# Side-chain swaps in a minibinder against a PDZ domain-containing protein

The target was a PDZ domain-containing protein from Clupeocephala.

Target sequence: DRCKLHNVALSGGAPWGFTLRGGLEHGEPLIITKVEEGSKAAAVRLQAGDELVTINEVPLNGYRQEAICLVKGSHKTLTLEVKR

Starting minibinder: SEEEVERKMADAERMFKTQIKKNLRDKGRLSGEDYVNSLEIAGVRYRLKDEYVEEGKKEVRREYRRVKHMKKGRNEAMLRILLKVLRKILRRQ

Backbone model:
């Protein structure tokens, strides 16, 4: 009854190679828009269309700016939980 | 309401502890800007008024300068400061 949750772990620091759209600011889910070929995100099979729900073990409440701040604050590692 | 404030405070404590733990794992040491960033994130998460968040950041920076040379307990002291600052903001708005 739930979408499948996928956990991915990116290493090596920014740039991570994905972009986001949507967010609670606009009443929309927070969605991975693009995963750059050859990127760290691509290497761990992050996919366009994935809904971002947790960053670095912090469950998101959906605001895109919160997600951006959490990603920007990540140094060596970035972990994401997505709904597919 | 007071219930909503306490809910947000509990959520924030978990979030701040998680952020501090991860940053220590990644960097070994935290800077004042790591704690300022935690307050910035809280500002977005809880829709805090920009004026109050900016005042809070100044307080976080001031407190970091005071404690940065402590041999032990620095991270715990800064966690307490973040929580204190956040509670003040939540009660003002």
């Amino acid at each position: 009854d739930r979408c499948k949750l996928h956990n991915v772990a990116l290493s090596g620091g920014a740039p991570w190679g994905f972009t986001l759209r949507g967010g609670l600011e606009h009443g929309e889910p927070l969605i991975i828009t693009k995963v750059e070929e050859g990127s760290k995100a691509a290497a761990v099979r992050l996919q366009a269309g994935d809904e971002l729900v947790t960053i670095n073990e912090v469950p998101l409440n959906g605001y895109r700016q919160e997600a951006i701040c959490l990603v920007k604050g990540s140094h060596k590692t970035l972990t994401l939980e997505v709904k597919r | 309401s007071e219930e909503e404030v306490e809910r947000k405070m509990a959520d924030a404590e978990r979030m701040f502890k998680t952020q501090i733990k991860k940053n220590l794992r990644d960097k070994g040491r935290l800077s004042g800007e790591d704690y300022v960033n935690s307050l910035e994130i809280a500002g977005v998460r809880y829709r805090l008024k920009d004026e109050y968040v900016e005042e809070g950041k100044k307080e976080v920076r001031r407190e970091y300068r005071r404690v940065k040379h402590m041999k032990k307990g620095r991270n715990e002291a800064m966690l307490r400061i973040l929580l204190k600052v956040l509670r003040k903001i939540l009660r003002r708005q």

All structures and binding effects described here were predicted by computation, not measured in a laboratory.

## R45S

Relative to the starting design, which served as the first reference, R45S in the binder's second helix was predicted to bind far worse. Arginine had formed a salt bridge with target E66 and a hydrogen bond to the backbone of target P59. Serine kept a main-chain hydrogen bond to target N61 and made a hydrogen bond to E66, but lost both of those links. Binder T18 also left target V58. A short, neutral side chain apparently could not replace arginine's reach and charge.

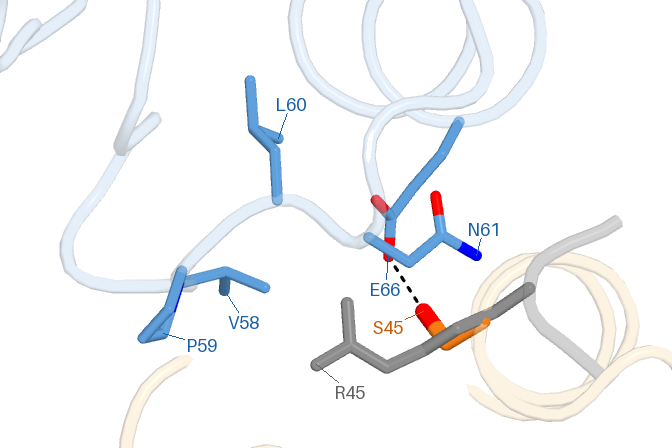
R45S, with the old side chain in gray, the new one in orange, and target V58, P59, L60, N61 and E66 in blue. Here and below, any dashes link polar atoms that lie close in one sampled model; some don't hold up in repeat predictions, and the text doesn't count them.

## I41V

With I41V, also in helix 2, predicted binding came out stronger, and this variant became the reference. Valine is one carbon smaller than isoleucine, yet it still rested against target C69 and L70. Elsewhere, binder Q19 reached target L70, and binder D26 settled against target T77, adding a hydrogen bond to its backbone. The smaller hydrophobic group may have let helix 1 sit closer to the target.

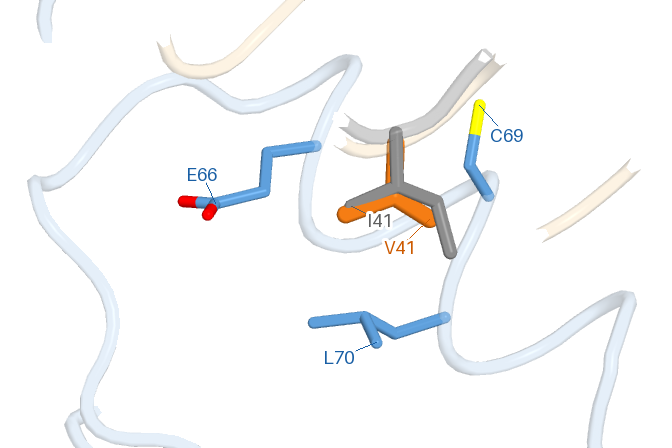
I41V beside target E66, C69 and L70.

## K22E

The predicted change in binding for K22E, in helix 1, was essentially none, so the reference stayed. Lysine had touched target N56 and hydrogen-bonded to both the backbone and side chain of target T77. Glutamate lay against target E57 instead. Binder D26 eased away from T77 but gained hydrogen bonds to the target backbone at H75 and K76, while binder D34 lost its bond to H75. These gains and losses may have cancelled out.

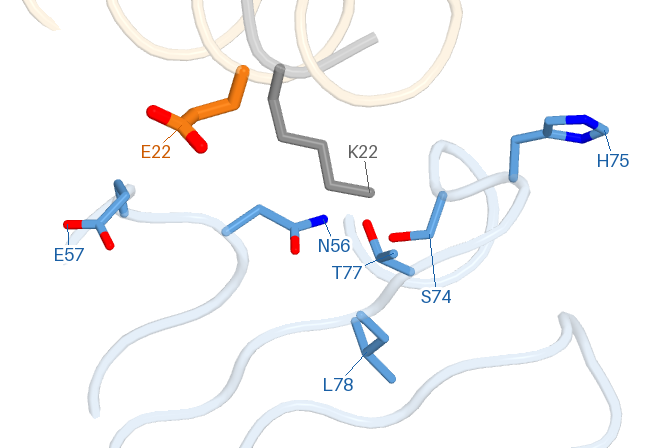
K22E with target N56, E57, H75 and T77.

## D26F

Modelled binding went down sharply with D26F, a turn further along helix 1. Aspartate had sat against target K76 and T77, hydrogen-bonding to the threonine's backbone and side chain. Phenylalanine still touched T77, but its ring could make neither bond, which probably accounted for much of the loss. Binder Q19, N37 and E40 also lost contacts in the target's C69 and L70 patch.

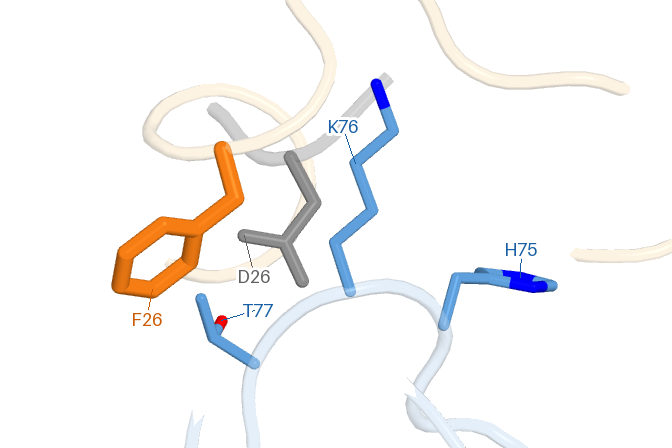
D26F next to target H75, K76 and T77.

## R47Q

The computed outcome of R47Q, in the loop after helix 2, was a large loss of binding. Arginine had lain against target Y63, whereas the glutamine variant could not be placed reliably on the target, leaving no new contacts to interpret. Arginine's flat, positively charged end often pairs well with aromatic rings, and losing such a pairing is one possible explanation.

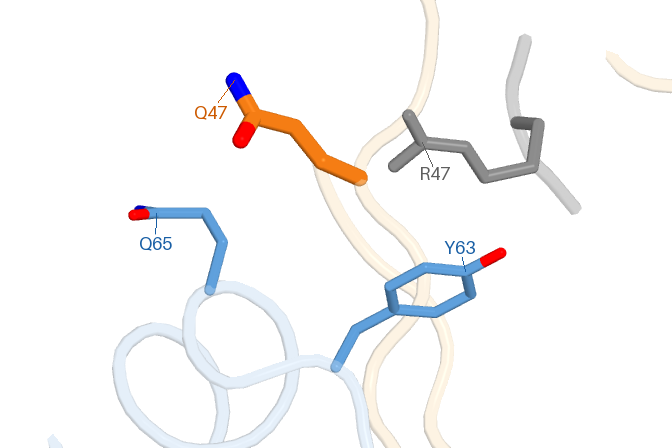
R47Q laid onto the reference pose, with target Y63 and Q65.

## D26E

The D26E mutant showed diminished binding in the predictions. Glutamate kept the negative charge, the contact with target K76 and T77, and the hydrogen bond to the T77 side chain. It traded the bond to the T77 backbone for bonds with K76, and binder Q19, N37 and E40 again lost contacts with target L70 or C69. The extra carbon may have nudged the binder out of position, although it cost less than phenylalanine had.

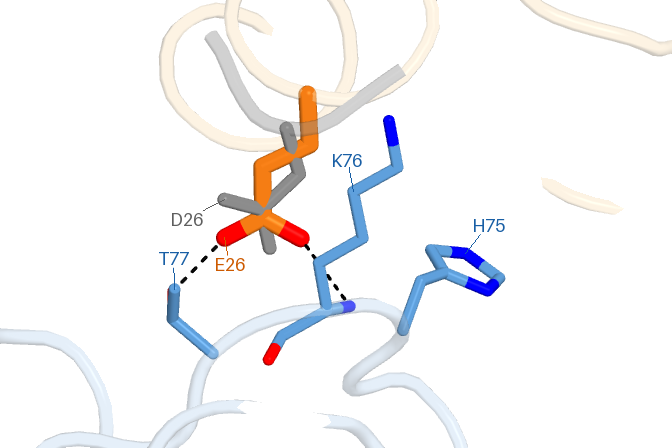
D26E alongside target H75, K76 and T77.

## V41N

Compared with the reference, V41N was expected to bind worse. Valine had nestled against target C69 and L70, but asparagine only grazed them. Helix 1 loosened too: binder T18 left target V58, binder Q19 left L70, and binder D26 lost its bond to the backbone of target T77. Asparagine is close to valine in size, so its polar amide was the likely mismatch with this hydrophobic patch.

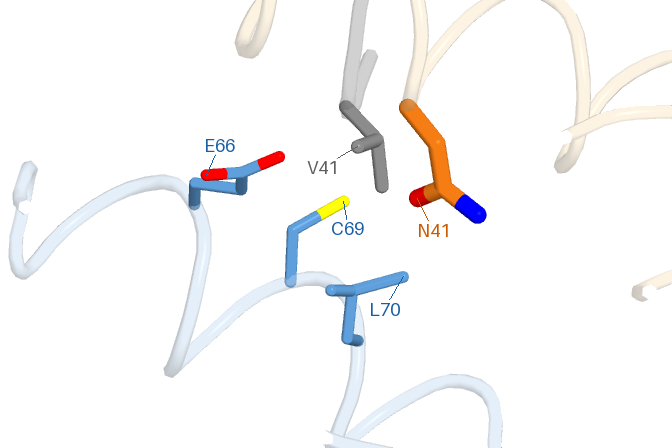
V41N with target E66, C69 and L70.

## R45M

With R45M, computed binding came out far weaker than for the reference. Methionine preserved the main-chain hydrogen bond to target N61 and lay along target E66, much as arginine had. The E66 salt bridge and the bond to the backbone of target P59 disappeared, as did the contacts of binder T18 with target V58 and binder Q19 with target L70. A long, flexible side chain seemed insufficient without the charged tip.

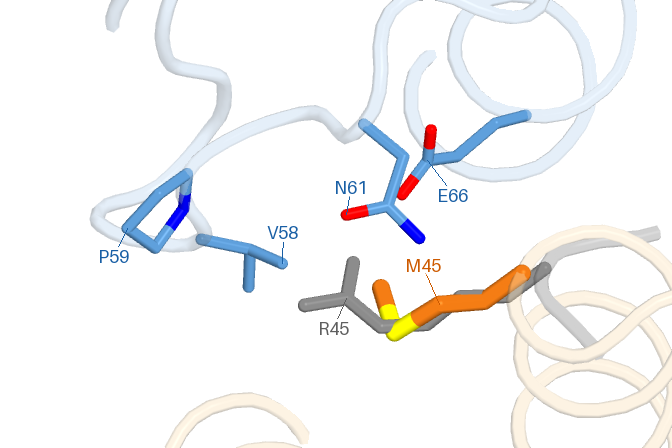
R45M near target V58, P59, N61 and E66.

## R65E

The predicted change for R65E, in the binder's third helix, was an increase in binding, so the swap joined I41V in the reference. Neither arginine nor glutamate made a lasting contact with the target here, and the contacts do not explain the gain. Reversing a charge could affect the binder's own fold or its longer-range electrostatics, but both ideas are speculation.

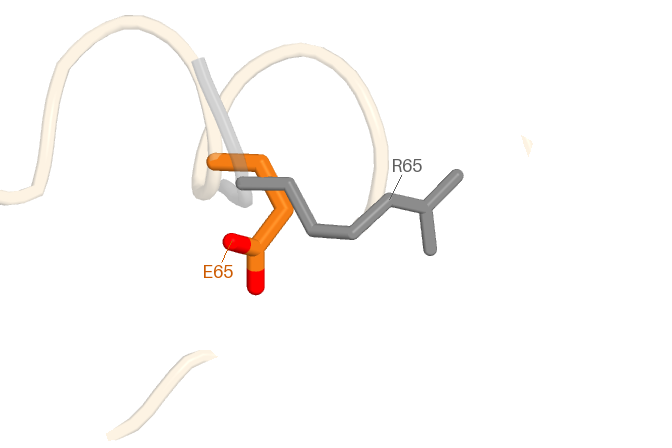
R65E on the binder, with no target residue close enough to be drawn.

## R47Q with E65 in place

Predicted binding fell steeply when R47Q was tried on the updated reference. As before, arginine had leaned on target Y63, and the glutamine variant yielded no trustworthy bound arrangement. The same result in two backgrounds suggested that this loop residue mattered more than its modest contact implied.

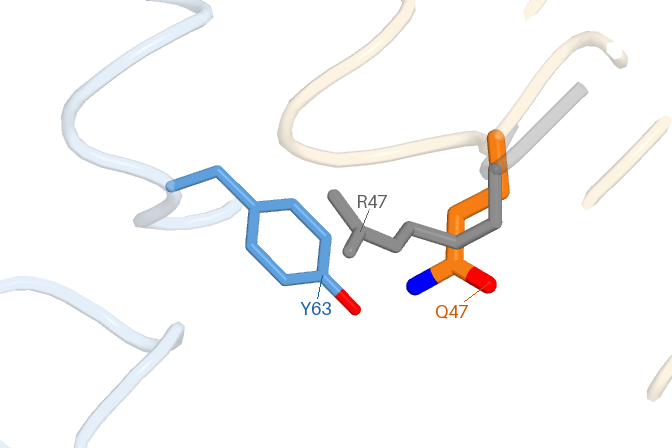
R47Q overlaid on the pose of the updated reference, beside target Y63.

## R45Y

For modelled engagement of the target, the outcome of R45Y was a heavy loss. Tyrosine pressed against target N61 and E66 and retained the main-chain hydrogen bond to N61. It offered E66 no positive charge, however, and its hydroxyl did not take over arginine's bond to the backbone of target P59. Aromatic bulk appeared to be another poor substitute for those polar links.

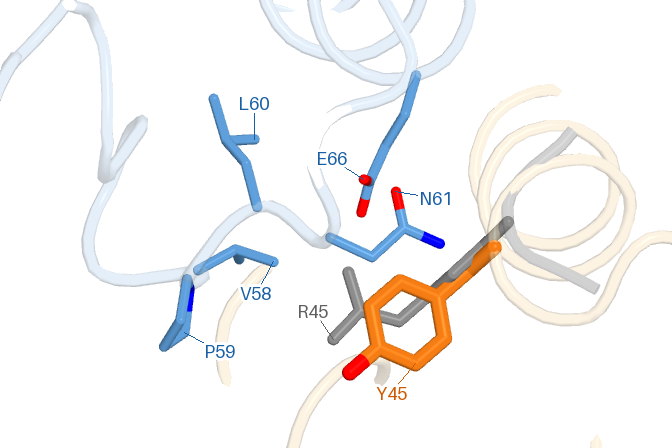
R45Y among target V58, P59, L60, N61 and E66.

## V44A

The V44A mutant, altered in helix 2, showed enhanced predicted binding and became the reference, carrying I41V and R65E with it. Valine had touched target Y63, Q65 and E66, while alanine kept only Q65 and E66. Binder E40 also stopped resting on target C69. A loss of contacts does not itself explain a gain. Alanine favors helices more than valine does, and it may also have fitted more easily against the target's helix.

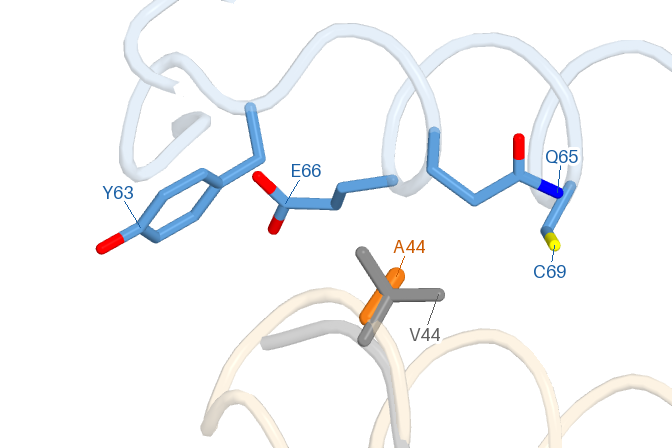
V44A facing target Y63, Q65, E66 and C69.

## E40D

Relative to the new reference, E40D in helix 2 was predicted to bind about the same, and it was not kept. Glutamate had formed a salt bridge with target K72. The shorter aspartate lost that bridge and only brushed target C69. Salt bridges can contribute little when water competes for both charges, which may have been the case here.

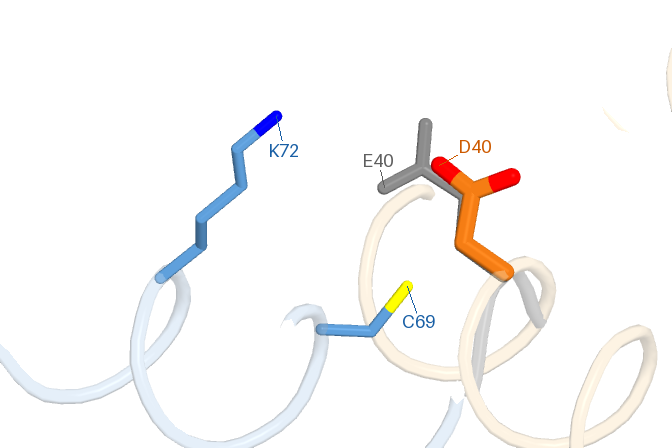
E40D with target C69 and K72.

## Q19M

With Q19M in helix 1, computed binding came out about equal, and the reference kept its glutamine. Both side chains lay against target L70. Glutamine's carbon stem may already have supplied what the leucine needed, leaving little for the more hydrophobic methionine to add.

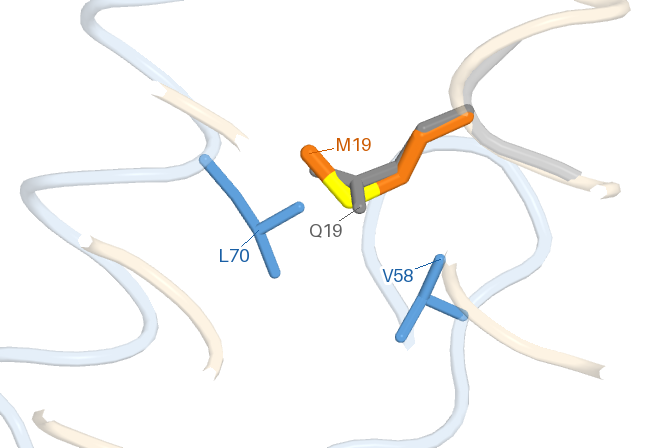
Q19M beside target V58 and L70.

## K58A

For K58A, in the binder's third helix, the expected change in binding was negligible, and the swap was not carried forward. Neither lysine nor alanine had a persistent partner on the target. The result was consistent with a position outside the interface whose charge mattered little.

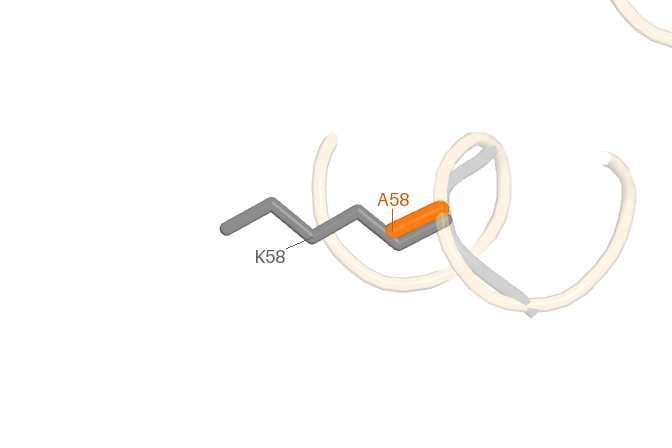
K58A on the binder, with no target residue near enough to appear.

## K22S

Modelled binding stayed put with K22S, and so did the reference. Serine gave up lysine's hydrogen bonds to target T77 and scarcely reached target N56. Binder D26 again picked up bonds to the target backbone at H75 and K76, now resting on H75 in place of K76, while binder D34 lost its bond to H75. As with K22E, the aspartate may have compensated.

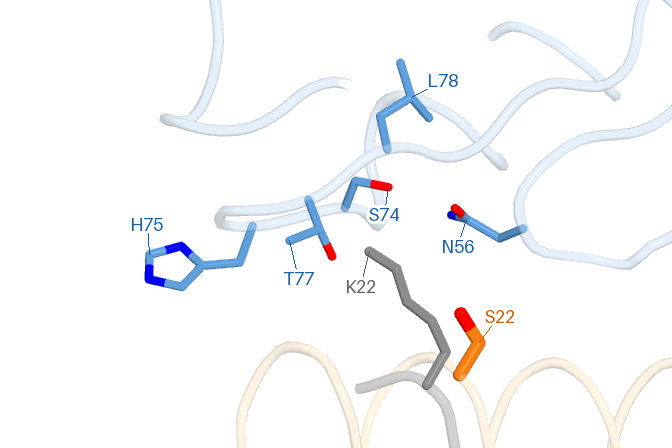
K22S near target N56, S74, H75 and T77.

## K22G

The predicted outcome of K22G was no appreciable change in binding, so lysine remained in the reference. Glycine has no side chain, and the position lost its hold on target N56 and T77. Once more, binder D26 gained bonds to the target backbone at H75 and K76 as binder D34 let go of H75. Lysine's contacts therefore looked replaceable, at least with D26 nearby.

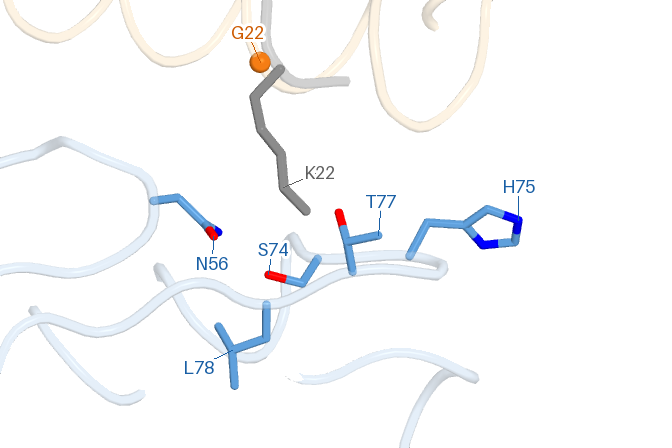
K22G with target N56, S74, H75 and T77.

## R45I

The R45I mutant showed greatly diminished binding in the predictions. Isoleucine touched target N61 and E66 but lacked the salt bridge, the bond to target P59 and even the main-chain bond to N61. Binder D26 also lost its bond to the backbone of target T77. Every replacement tried at position 45 had removed both the E66 salt bridge and the P59 bond, making that pair the likely cause, though no variant separated the two.

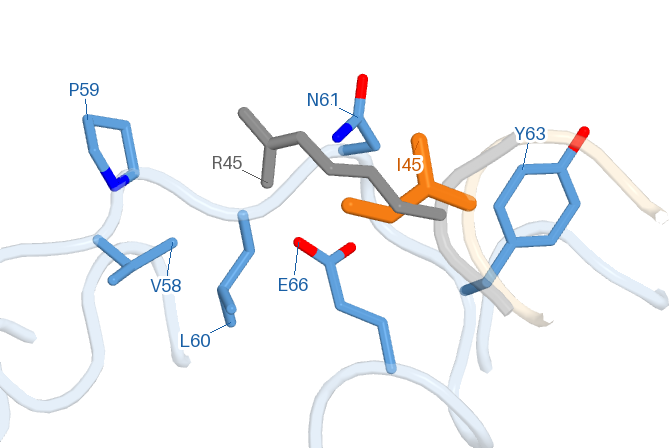
R45I among target V58, P59, N61, Y63 and E66.

## The final design: I41V, V44A and R65E

The best design overall was the V44A variant, which also carried I41V and R65E. It was predicted to bind far better than the start, and its interface was modelled with confidence.

Final sequence: SEEEVERKMADAERMFKTQIKKNLRDKGRLSGEDYVNSLEVAGARYRLKDEYVEEGKKEVRREYERVKHMKKGRNEAMLRILLKVLRKILRRQ

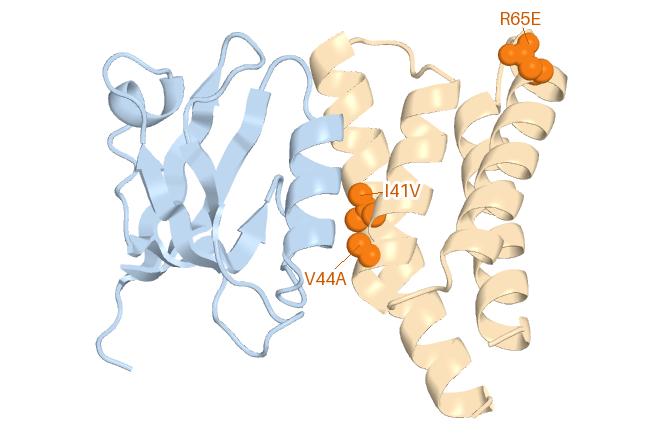
The final complex, with the target in pale blue, the binder in pale orange, and the side chains changed by I41V, V44A and R65E as orange spheres.

## What this target wants from a binder

The predictions favored three anchors on the binder. Position 45 called for arginine, pairing with target E66 and reaching the backbone of target P59. Position 47 favored arginine against target Y63, although glutamine was the only alternative tried. Position 26 did best with aspartate, a short hydrogen-bond acceptor beside target K76 and T77.

Where helix 2 met the target's helix, the predictions preferred small nonpolar side chains: valine at 41 against target C69 and L70, and alanine at 44 against target Q65 and E66. Away from the interface, they favored glutamate over arginine at binder position 65, for no clear reason. Binder positions 19, 22, 40 and 58 tolerated the swaps tried, even when a hydrogen bond or salt bridge was lost.

The predictions argued against replacing either anchoring arginine, putting a longer or aromatic side chain at 26, or placing a polar one at 41.